# Designing a minibinder against DinB

A tryptophan is the lone aromatic residue in a helical patch on the damage-inducible protein DinB, among small hydrophobic, polar and charged side chains. DinB was the target for a 69-residue minibinder.

Target sequence: MIDGACVRLLARYNRWQNQNIVGTAATLAEAERRRDRGAFFGSIHGTLSHLVWADGMWTSRLVPDAPRPPGGVAESATLYPDWDDLVARRAVLDERLVAFADAIDDGWLTGDLVWFSGAAGRELRQPRWRTILHVFNHQTHHRGQVHAMLTQAGARPGDTDLMLMPE

Starting binder: MKKFDPSKYSDEELAEIYKEIRALIKEVKPDATEADILEEMKKLGNNGAVHLFKYYGKDRIIKLIKNRR

All structures and binding outcomes here were predicted by computer, and none was measured. Each variant was made from the running best, initially the starting binder, and compared with it. Mutations always refer to the binder.

## S10->E, E12->Q and A15->S

S10 lay in a binder loop, and E12 and A15 in helix 1. The starting binder had no reliable pose, so their contacts were unknown. Due to these mutations, the predicted interaction was undermined. The variant could not be placed confidently either, which left no structural explanation.

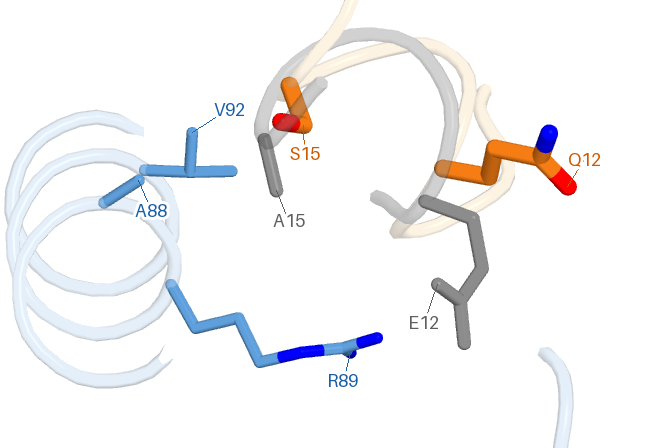
A15->S and E12->Q near target A88, R89 and V92, with old side chains gray, new ones orange and target residues blue. The close-ups each come from a single predicted structure, whose polar contacts are dashed; some don't hold up in repeat predictions, and the text doesn't count them.

## A15->G, Y18->L and N46->M

A15 and Y18 in helix 1 and N46 in helix 3 had no known partners. The model estimated that these mutations diminished binding, and the pose stayed uncertain. Glycine tends to destabilize helices, but its effect could not be separated from the others.

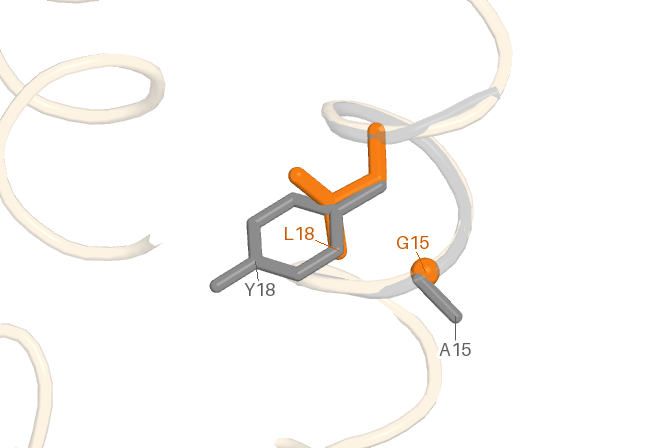
Y18->L and A15->G, with the old binder laid onto the new pose and no target residue close enough to draw.

## E12->R, L14->F and R22->E

This variant reversed two charges and enlarged a hydrophobic residue, all at helix 1 positions without assignable contacts. Relative to the running best, it was predicted to disfavor complex formation. No dependable pose emerged to show why.

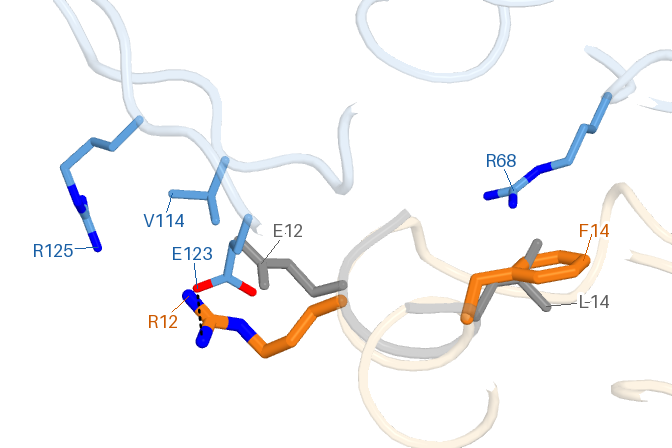
L14->F and E12->R near target R68, V114, E123 and R125, with the old binder laid onto the new pose.

## D11->L, K19->Y and L38->S

Helix 1 gave up the charges of D11 and K19, and helix 2 the hydrophobic L38, none with established contacts. Checked in silico, the combination looked like a downgrade. Its placement was also too uncertain to interpret.

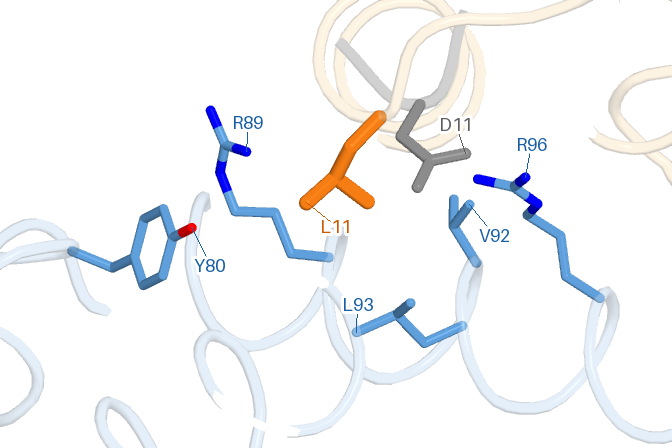
D11->L near target Y80, R89, V92, L93 and R96.

## L14->I, Y18->A and G45->S

These mutations altered L14 and Y18 in helix 1 and the loop residue G45, whose partners were likewise unknown. The binder carrying them was predicted to underperform the running best. It too lacked a trustworthy pose, and the starting sequence was kept.

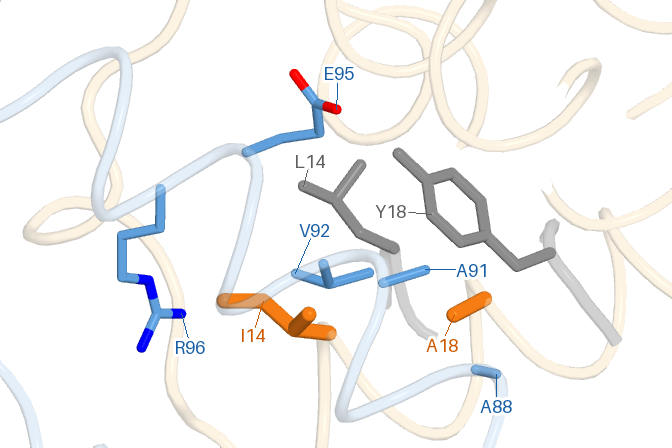
Y18->A and L14->I near target A88, A91, V92, E95 and R96.

## E34->D

This mutation shortened E34, a helix 2 residue with no assignable contacts, by one methylene while keeping its charge. The variant was predicted to be a far stronger binder and became the running best.

A confident pose now appeared, with helix 1 lying along the target helix that carries D84, A88 and R89. Yet D34 itself only grazed target A26, so its contacts did not explain the gain.

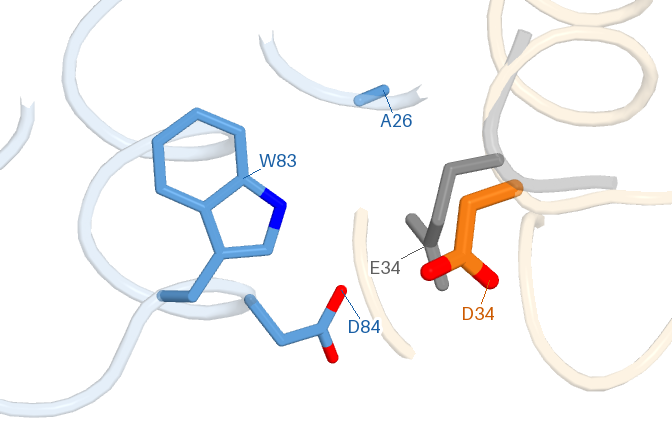
E34->D near target A26, W83 and D84.

## K19->F

Binder K19, in helix 1, rested against target D84, D85 and A88 and formed a salt bridge with D85. With phenylalanine there, the predicted interaction was severely undermined, and the pose became unreliable. Lysine offers both a hydrocarbon stem for packing and a positive tip. A rigid, uncharged ring probably made a poor substitute beside the target's aspartates.

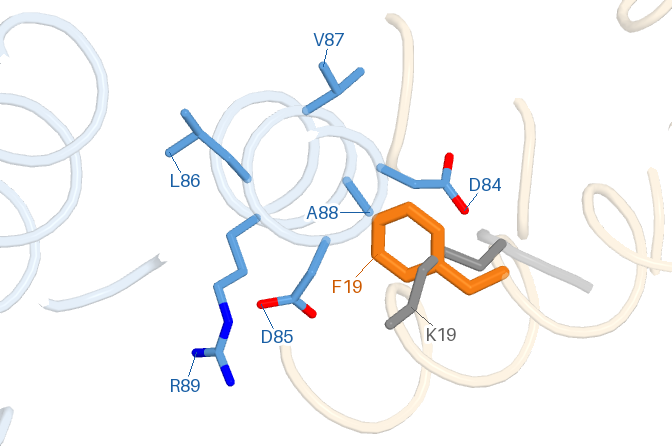
K19->F near target D84, D85, V87, A88 and R89, with the variant laid onto the earlier pose.

## A15->V

Binder A15 sat against target A88 and R89. The model estimated that valine left binding essentially unchanged, and the mutation was not kept. V15 touched the same residues, while binder K19 stopped packing against target D85. There was apparently room for a slightly larger side chain, but little to gain from it.

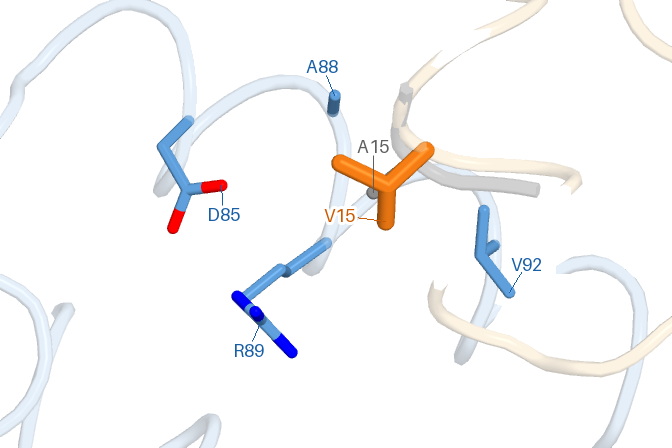
A15->V near target D85, A88, R89 and V92.

## E12->Y, G45->K and N47->E

Binder E12 formed a salt bridge with target R89, G45 had no steady partner, and N47 in helix 3 brushed target E95. Relative to the running best, the three mutations were predicted to strongly disfavor complex formation. No reliable pose remained. Removing the salt bridge and placing an acid near target E95 were both plausible causes, though neither was tested alone.

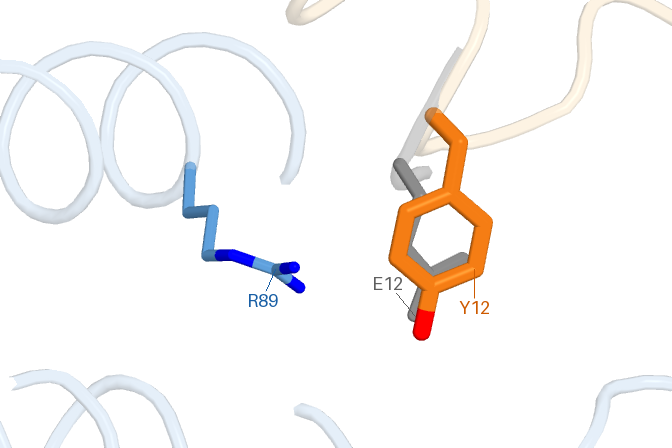
E12->Y near target R89, with the variant laid onto the earlier pose.

## N47->S

Here binder N47, at the fringe of target E95, was replaced by a smaller polar residue. Checked in silico, this looked like a downgrade. S47 made similarly faint contact with E95, so the contacts offered no clear reason.

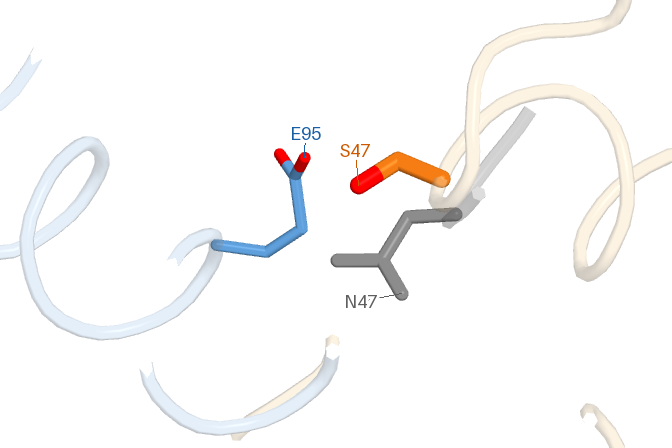
N47->S near target E95.

## Y18->F, N47->L and V50->A

Binder Y18 lay on target A88, A91 and V92, N47 skimmed target E95, and V50 had no steady target contact. The binder with these mutations was predicted to outbind the running best and replaced it, carrying all three forward with D34.

F18 packed on target A91 and V92, L47 settled against target E95, and A50 still had no steady partner. Dropping the tyrosine hydroxyl may have suited the nonpolar patch, and leucine may have covered the glutamate's hydrocarbon stem better. No single mutation could be given the credit.

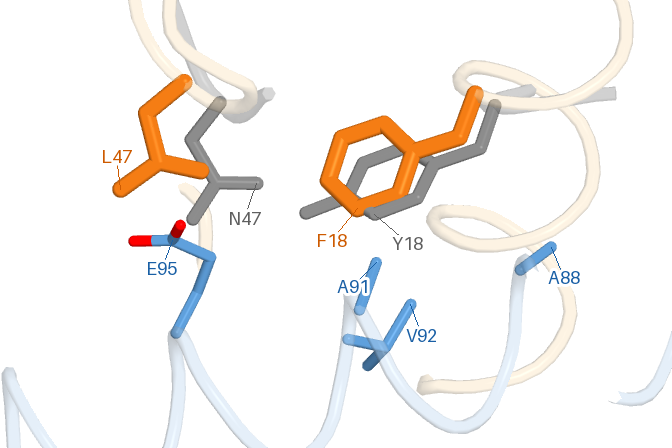
Y18->F and N47->L near target A88, A91, V92 and E95.

## F18->A

This mutation removed the ring that covered target A91 and V92. The variant was predicted to be a far weaker binder than the running best.

A18 made only glancing contact with target A88, and binder A15 and K19 lost their packing on that residue. Binder E16 no longer lay near the like-charged target D85. Elsewhere, binder K26 formed a salt bridge with target D84, while binder D34 packed on target A26 and paired with target R33. The binder seemed to have shifted, and the new charge pairs apparently could not make up for the lost hydrophobic packing.

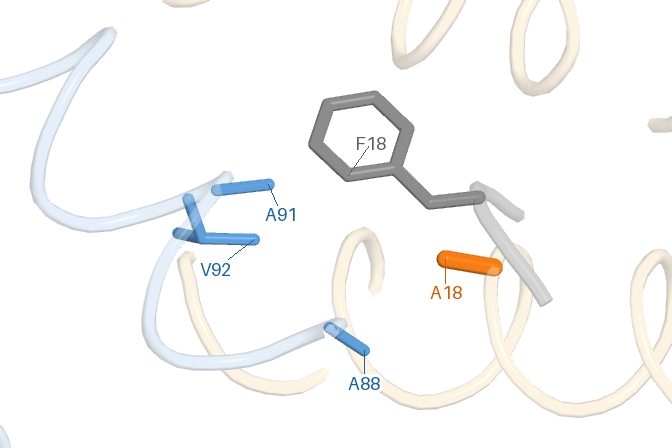
F18->A near target A88, A91 and V92.

## P6->I, A15->V and K26->R

Binder P6, in a loop, made a backbone hydrogen bond to target R96, A15 touched target A88, and K26 in helix 1 had no steady partner. With these mutations, the predicted interaction was essentially undisturbed, and the running best stayed.

I6 kept the hydrogen bond and added packing on target E95 and R96, V15 reached target R89 as well as A88, and R26 found no steady contact. Binder K19 lost its packing on target A88, and binder E16 left the vicinity of target D85. Gains and losses may have cancelled.

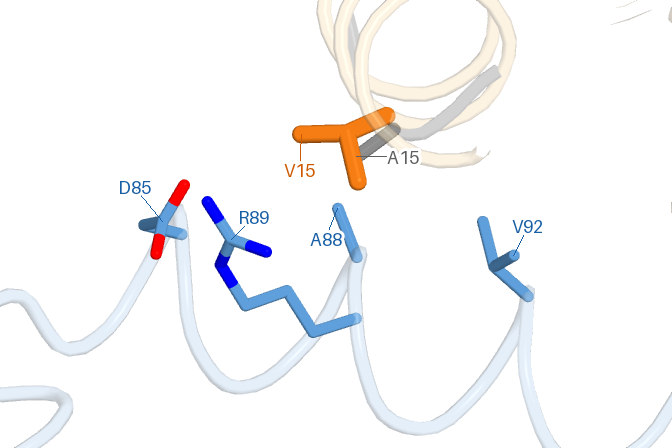
A15->V near target D85, A88, R89 and V92.

## S10->W, R22->Y and K42->L

Binder S10 grazed target R96, and K42 in helix 2 leaned on target Q19. Binder R22 packed on target V87 and held target D84 through both a salt bridge and a hydrogen bond to its backbone. The model estimated that these mutations sharply diminished binding, and it gave no dependable pose. Tyrosine could not reproduce arginine's charge pairing, making R22->Y a likely contributor, though the other mutations may have mattered too.

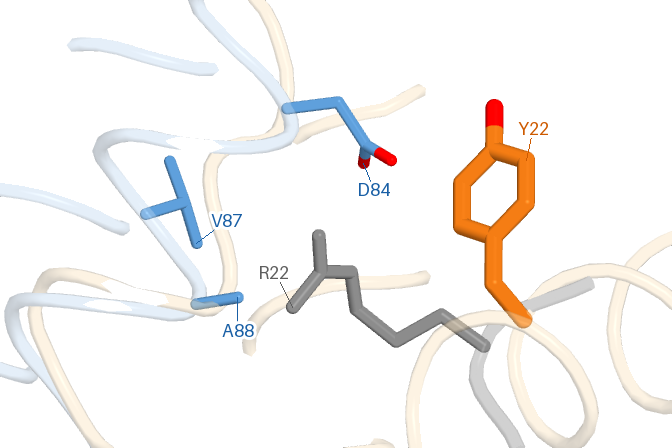
R22->Y near target D84, V87 and A88, with the variant laid onto the earlier pose.

## A15->K, L38->A and K42->G

Binder A15 touched target A88, L38 packed on target V22 and V87, and K42 lay against target Q19. Relative to the running best, this set was predicted to strongly disfavor the complex. The pose was no longer credible. Trimming two helix 2 side chains probably removed useful packing, while lysine at position 15 may have been crowded or repelled by target R89.

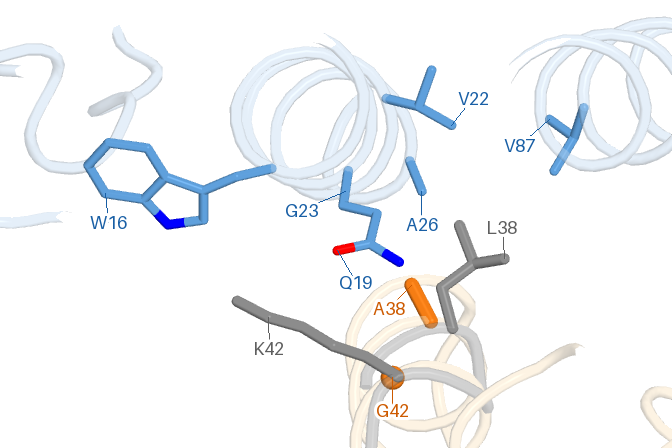
L38->A and K42->G near target W16, Q19, V22, G23, A26 and V87, with the variant laid onto the earlier pose.

## V28->T, D34->E and L47->K

Binder V28 had no steady target contact, D34 just reached target A26, and L47 packed on target E95. Checked in silico, the trio looked like a major downgrade, with no trustworthy pose. Restoring E34 fitted the earlier preference for aspartate, but the accompanying mutations prevented a clean test.

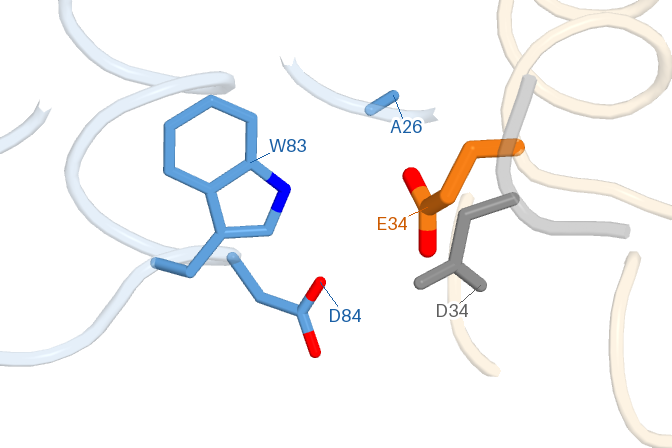
D34->E near target A26, W83 and D84.

## P6->K, N46->D and L47->K

The backbone of binder P6 bonded to target R96. Binder N46 and L47 both packed on target E95, and N46 also hydrogen-bonded to it. The binder with these mutations was predicted to fall far below the running best, and it could not be placed reliably. Aspartate would replace a hydrogen-bond donor with a charge that repels E95. Lysine at position 47 might have been expected to pair with E95, yet both variants containing it fared badly, although neither isolated it.

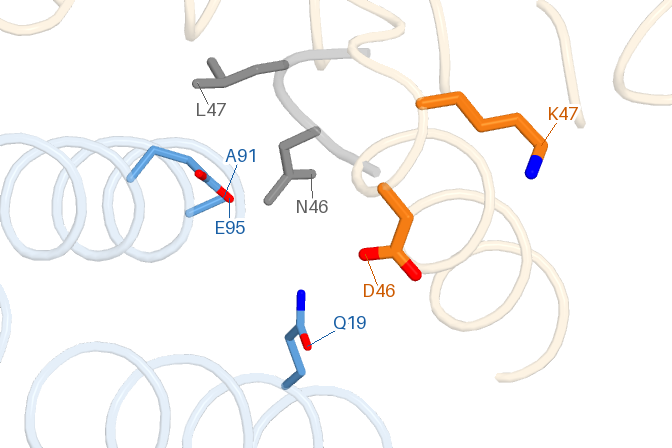
N46->D and L47->K near target Q19, A91 and E95, with the variant laid onto the earlier pose.

## What DinB wants from a binder

The best design carried E34->D, Y18->F, N47->L and V50->A. It had a confident modelled interface and was predicted to bind far better than the starting binder.

Final binder: MKKFDPSKYSDEELAEIFKEIRALIKEVKPDATDADILEEMKKLGNLGAAHLFKYYGKDRIIKLIKNRR

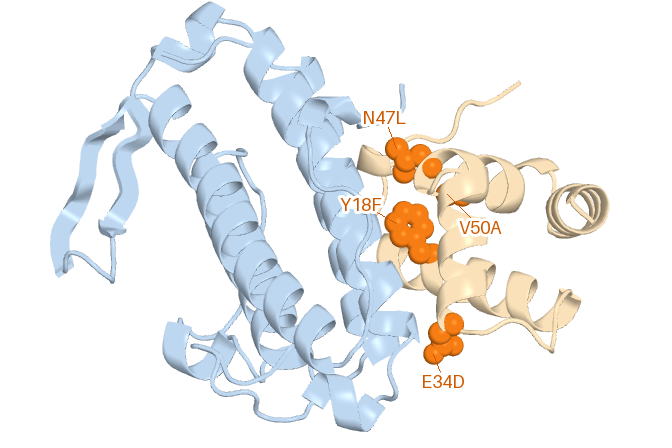
The final complex, with the target pale blue, the binder pale orange and side chains that differ from the start as orange spheres.

The predictions favored a hydrophobic center on binder helix 1, with F18 over target A91 and V92, L14 on target V92, and alanine or valine at position 15 against target A88. Complementary charges flanked it: binder K19 and R22 paired with target D85 and D84, and binder D11 and E12 with target R96 and R89. The backbones of binder P6 and Y9 also bonded to target R96.

On helix 2, the favored design placed A35 on target A26, hydrophobic L38 on target V22 and V87, and long K42 on target Q19. Aspartate was preferred to glutamate at position 34, for reasons the contacts left open. On helix 3, the hydrogen-bond donor N46 and the nonpolar L47 met target E95.

The predictions argued most directly against alanine at binder position 18, phenylalanine at 19 and serine at 47. Less directly, through combined mutations, they disfavored removing the other salt bridges, trimming the helix 2 contacts or placing charges at positions 46 and 47.